Interviewer: The target is a ferritin family protein from a Tissierellia bacterium: MTQTELKLLKKAILNEVEGYEFYKLAAQGTTNQETADTFMLLAREEEKHVEWLQGLLGELSDDQNVAFEMASIDMPPSPEIFRWDKIQEEDAHRALTVFSIGMQMEEASAKFYEAGEKEAENDKVKKLFNILAKWEWAHYNQFLREYEILMDMYWSEQGYAPF

The starting design is a 77-residue minibinder: QPASLEDILSSIVRVFVLAIEIGDEDSAARVVARYFELLKASGGSVSPEEVEPILRRKFKENGISEPDLEFVLRRLR

How does it sit?

Designer: Its first two helices lie against a helical face of the target. The first covers target Leu14, Val17 and Glu21, while the second runs across target Glu18, Phe22 and Leu25 toward Arg94 and Ile101. Every structure and outcome here is predicted, not measured.

Interviewer: Consider R30K+E37S+L38N in the binder's second helix. Arg30 pairs with target Glu18, Glu37 touches target Thr97 and Ile101, and Leu38 rests on target Phe22 and Leu25. Does this raise, lower or preserve binding?

Designer: It lowers predicted binding. Binder Lys30 and Ser37 make no steady contact, and Asn38 only grazes the target. Putting a polar amide over a hydrophobic patch probably contributes, as may the lost salt bridge.

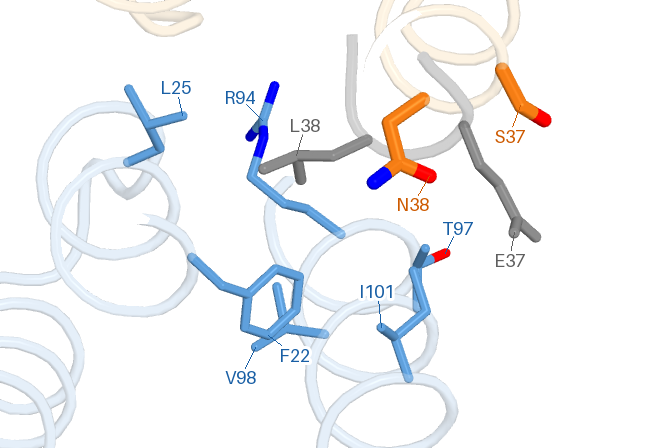
L38N and E37S near target Phe22, Leu25 and Ile101, with old side chains gray, new ones orange and target residues blue. In every panel, a dashed line is a polar contact in that particular model; the text follows the consensus of the predictions, so the two can differ.

Interviewer: Binder Ala3 makes a backbone hydrogen bond with target Gln28, and Ala41 sits against target Arg94 and Thr97. Any binding penalty from A3V+A41E?

Designer: Yes, a predicted penalty. Binder Val3 touches target Gln28 without the backbone bond, while Glu41 keeps its neighbours and hydrogen-bonds to target His93. The lost bond may outweigh the new one.

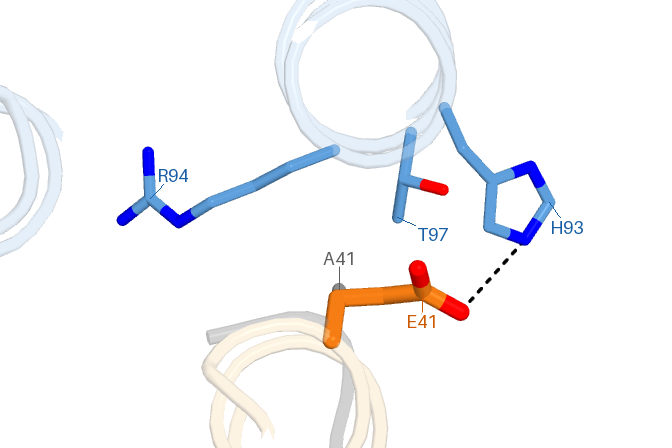
A41E beside target His93, Arg94 and Thr97.

Interviewer: Binder Arg14 touches target Val17 and pairs with target Glu21. Would R14M+R30N+A41I, which also revisits the contacts with target Glu18, Arg94 and Thr97, help or hurt?

Designer: It is predicted to hurt badly. Binder Met14 touches only target Glu21, Asn30 has no steady partner, and Ile41 reaches nothing new. Removing two salt bridges to the target's glutamates is a likely cause.

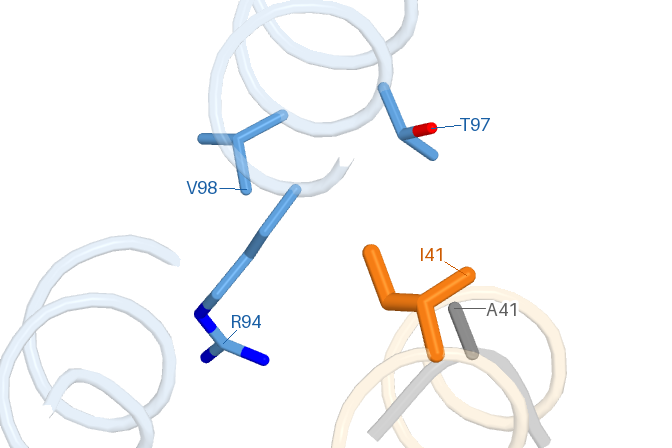
A41I beside target Arg94, Thr97 and Val98.

Interviewer: Binder Gln1 brushes target Gln28, and Asp24, in the loop between the helices, pairs with target Lys11. How should Q1N+D24E rank against the running best?

Designer: Below it in predicted binding. Binder Asn1 stays marginal, and Glu24 keeps the salt bridge while reaching target Leu14. Binder Arg14 loses its packing, so the longer loop side chain may shift the first helix.

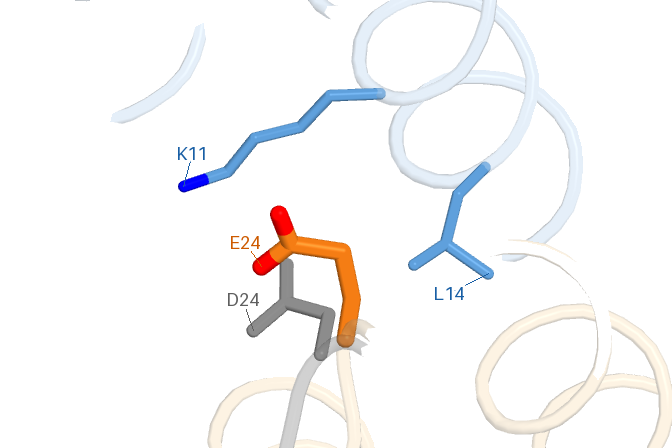
D24E beside target Lys11 and Leu14.

Interviewer: Consider P2K+A19V. Binder Pro2 skims target Gln28 and Gly29, and Ala19 lies against target Leu14. Does binding rise, fall or hold?

Designer: It falls sharply in the prediction. Binder Lys2 has no steady contact and Val19 still meets target Leu14, but binder Ser27 loses its hydrogen bond to target Lys11. Branched valine may be too bulky for that spot.

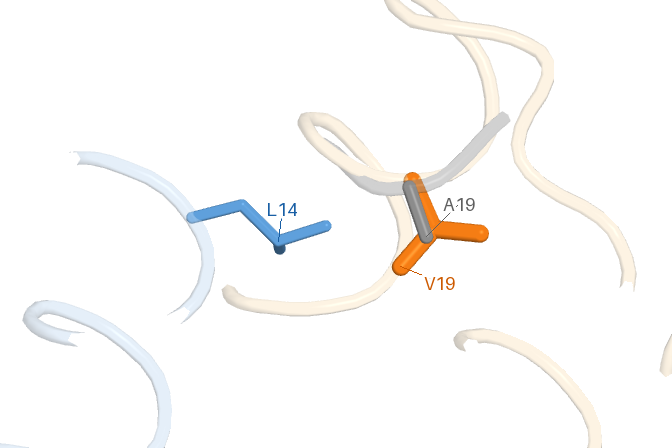
A19V beside target Leu14.

Interviewer: Binder Ile22 touches target Lys10 and Leu14, Val31 meets target Glu18, and Glu37 meets target Thr97 and Ile101. Any penalty from I22L+V31F+E37M?

Designer: Yes, computed binding weakens. Binder Leu22 adds target Lys11, Phe31 adds target Glu21 and Phe22, and Met37 gives up target Thr97. The broader contact doesn't explain the result.

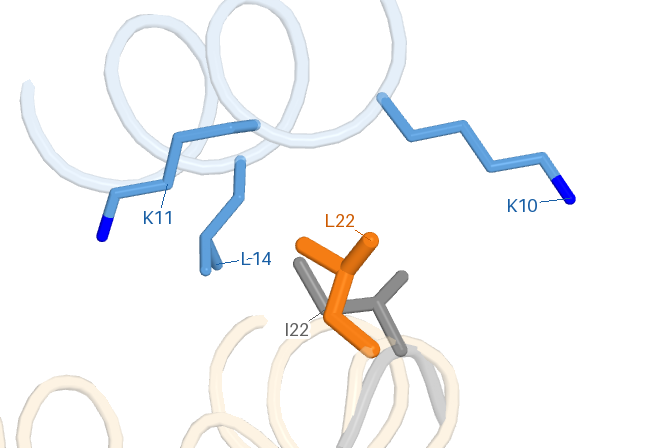
I22L among target Lys10, Lys11 and Leu14.

Interviewer: Would P2T+L38Y+A41K help or hurt? Binder Pro2 is at the fringe, Leu38 covers target Phe22 and Leu25, and Ala41 adjoins target Arg94 and Thr97.

Designer: It is expected to hurt. Binder Thr2 stays peripheral and Tyr38 adds target Ile101, but target Arg94 loses both its packing with binder position 41 and its hydrogen bond to binder Ser42. The new lysine may repel that arginine.

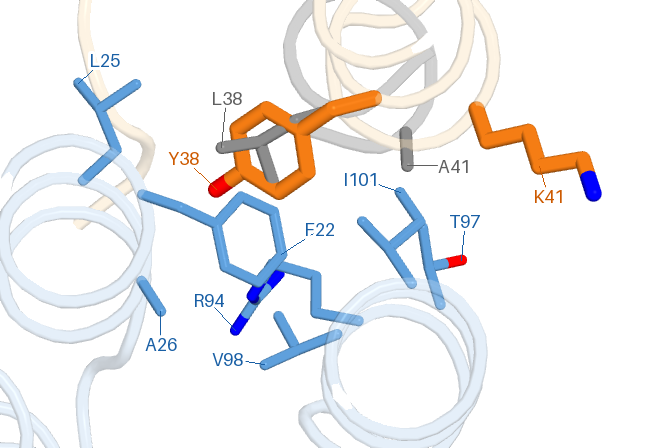
L38Y and A41K near target Phe22, Leu25, Arg94 and Thr97.

Interviewer: Binder Val15 sits against target Glu18 and Glu21, and Ser42 hydrogen-bonds to target Arg94. Where does V15I+S42V rank?

Designer: Far below the running best in modelled binding. Binder Ile15 keeps the same partners, while Val42 touches target Arg94 with no hydroxyl to offer. Binder Ser11, Arg14 and Ala41 each lose some packing, so crowding may compound the missing bond.

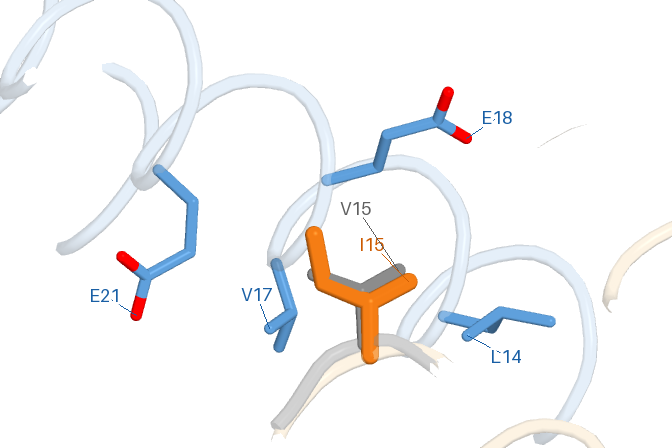
V15I among target Leu14, Val17, Glu18 and Glu21.

Interviewer: Consider R34A+Y35R. Binder Arg34 pairs with target Glu18 and lies on target Ile101 and Met105. Binder Tyr35 covers target Glu18, Glu21, Phe22 and Leu25, hydrogen-bonding to the backbone there. What happens to binding?

Designer: It is predicted to drop. Binder Ala34 retains only target Ile101, and Arg35 keeps just target Phe22 and a bond to the backbone of target Glu18. The missing salt bridge and aromatic surface probably both matter.

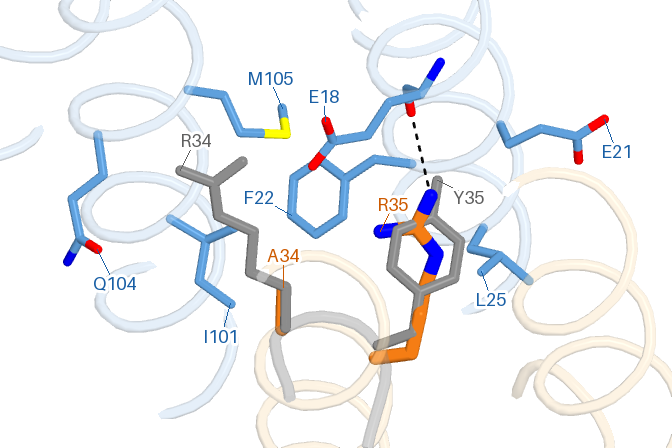
Y35R and R34A near target Glu18, Phe22, Leu25 and Ile101.

Interviewer: Any penalty from I22N+D24N+R34T? Binder Ile22 covers target Lys10 and Leu14, while Asp24 and Arg34 pair with target Lys11 and Glu18.

Designer: Yes, a large predicted one. Binder Asn22 bonds to the backbone of target Lys10, Asn24 touches target Lys11, and Thr34 makes only glancing contacts. These neutral, polar groups seem poor substitutes for two salt bridges and hydrophobic packing.

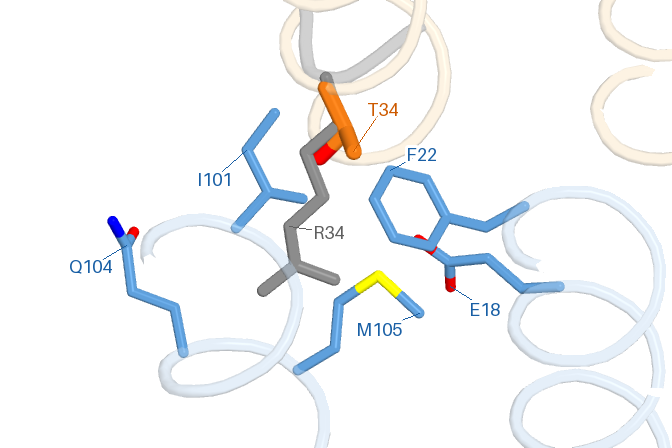
R34T near target Glu18, Phe22, Ile101 and Met105.

Interviewer: Binder Tyr35 hydrogen-bonds to the backbone of target Glu18 and Phe22, and Ser42 to target Arg94. Would Y35F+S42Q help or hurt?

Designer: It helps predicted binding, and this candidate replaces the start as the running best. Binder Phe35 keeps the ring's packing, while Gln42 bonds to the backbone of target Leu25 and touches target Gly29. The tyrosine hydroxyl appears dispensable and glutamine's reach may be useful, though neither change is isolated.

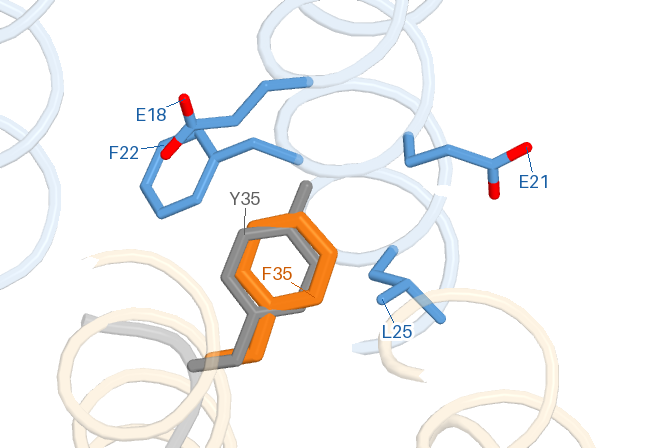
Y35F among target Glu18, Glu21, Phe22 and Leu25.

Interviewer: With those carried forward, how does D24P+F35N rank? Binder Asp24 pairs with target Lys11, and Phe35 covers the patch around target Phe22.

Designer: Far below the running best in predicted binding. The binder can't be placed reliably, so its new contacts are unknown. Losing both a charge pair and the central ring plausibly leaves it poorly anchored.

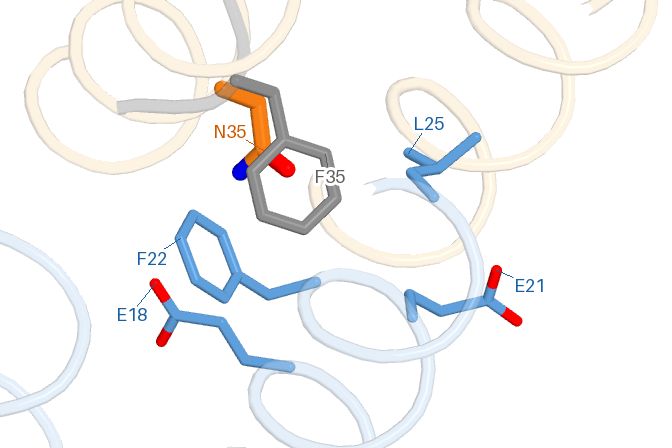
F35N, overlaid on the earlier design's pose, near target Glu18, Glu21, Phe22 and Leu25.

Interviewer: Consider R14Q+E37D+L38I. Binder Arg14 pairs with target Glu21, Glu37 meets target Thr97 and Ile101, and Leu38 covers target Phe22 and Leu25. Is binding raised, lowered or preserved?

Designer: Greatly lowered, as modelled. Binder Gln14 and Asp37 scarcely reach the target, and Ile38 trades target Leu25 for Ile101. Shorter reach and the lost salt bridge are likely costs.

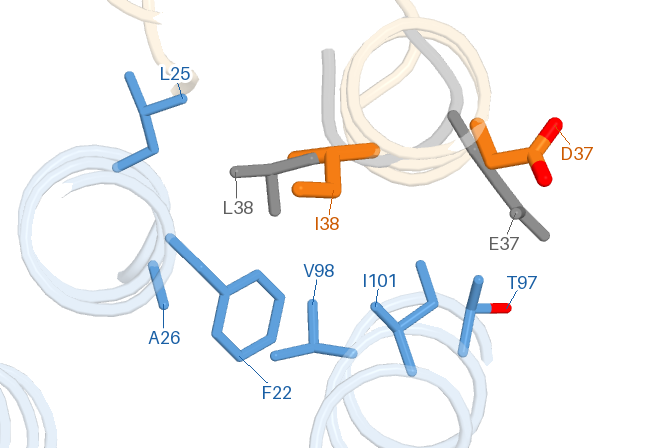
L38I and E37D near target Phe22, Leu25, Thr97 and Ile101.

Interviewer: Binder Ile8 touches target Leu25, Arg14 pairs with target Glu21, and Leu18 lies on target Leu14 and Val17. Any penalty from I8Y+R14N+L18F?

Designer: A heavy one is predicted. Binder Tyr8 keeps target Leu25 and Phe18 adds target Ile13, but Asn14 offers target Glu21 only a hydrogen bond. The larger rings apparently don't make up for the missing charge.

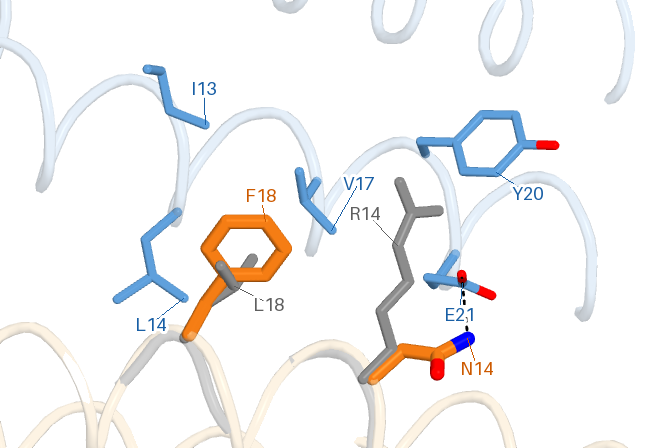
L18F and R14N near target Ile13, Leu14, Val17 and Glu21.

Interviewer: Would L5I+V31S+R77N help or hurt? Binder Val31 rests against target Glu18, while binder Leu5 and Arg77 have no steady target contact.

Designer: It is predicted to help, and all three changes carry forward. Binder Ser31 hydrogen-bonds to target Glu18, and binder Glu21 gains a salt bridge to target Lys10. A small hydroxyl plausibly suits the acidic neighbour better than valine does. Binder Ile5 and Asn77 remain off the interface, but could contribute indirectly.

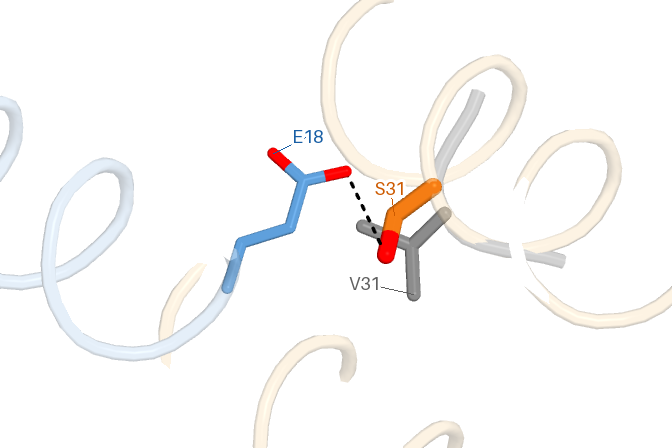
V31S beside target Glu18.

Interviewer: How should E21D+R34N+F35I rank against that design? Binder Glu21 and Arg34 pair with target Lys10 and Glu18, and binder Phe35 covers the patch around target Phe22.

Designer: Below it in computed binding. Binder Asp21 keeps its salt bridge, but Asn34 retains only target Ile101, and Ile35 only target Leu25. The thinner contact at the centre is probably responsible.

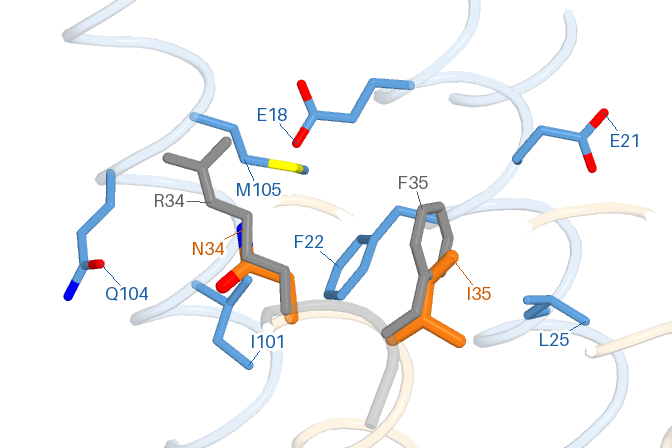
R34N and F35I near target Glu18, Phe22, Leu25 and Ile101.

Interviewer: Which design is best overall?

Designer: The start plus L5I+V31S+Y35F+S42Q+R77N, whose interface is predicted with confidence: QPASIEDILSSIVRVFVLAIEIGDEDSAARSVARFFELLKAQGGSVSPEEVEPILRRKFKENGISEPDLEFVLRRLN

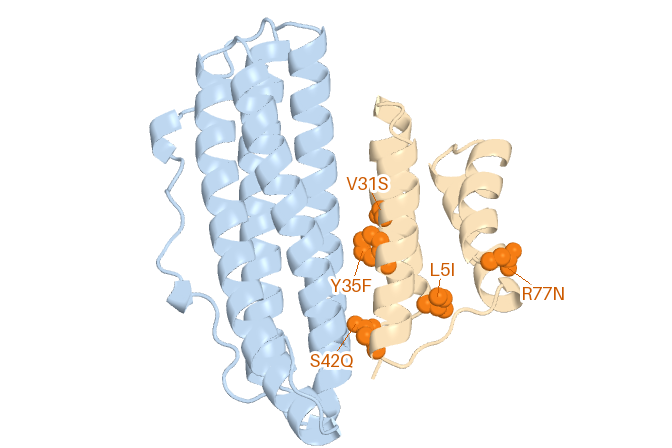
The final complex, with the target pale blue, the binder pale orange and side chains that differ from the start as orange spheres.

Interviewer: What does this target want from a binder?

Designer: The predictions favor a hydrophobic centre bordered by complementary charges. Binder Phe35 and Leu38 supply an aromatic ring and an aliphatic side chain over target Phe22 and Leu25, supported by binder Ile8. Binder Leu18 covers target Leu14 and Val17. Long, positive side chains at binder 14 and 34 reach target Glu21 and Glu18, while acids at binder 21 and 24 meet target Lys10 and Lys11. Hydrogen bonds come from a small serine at binder 31 and a longer glutamine at 42.

They disfavor candidates that remove those arginines, lose the ring at binder 35, replace binder Leu38, or add bulk at binder 15, 19 or 41. Extra contact alone is no guarantee of better predicted binding. Because every change comes in a group, each of these preferences remains an inference.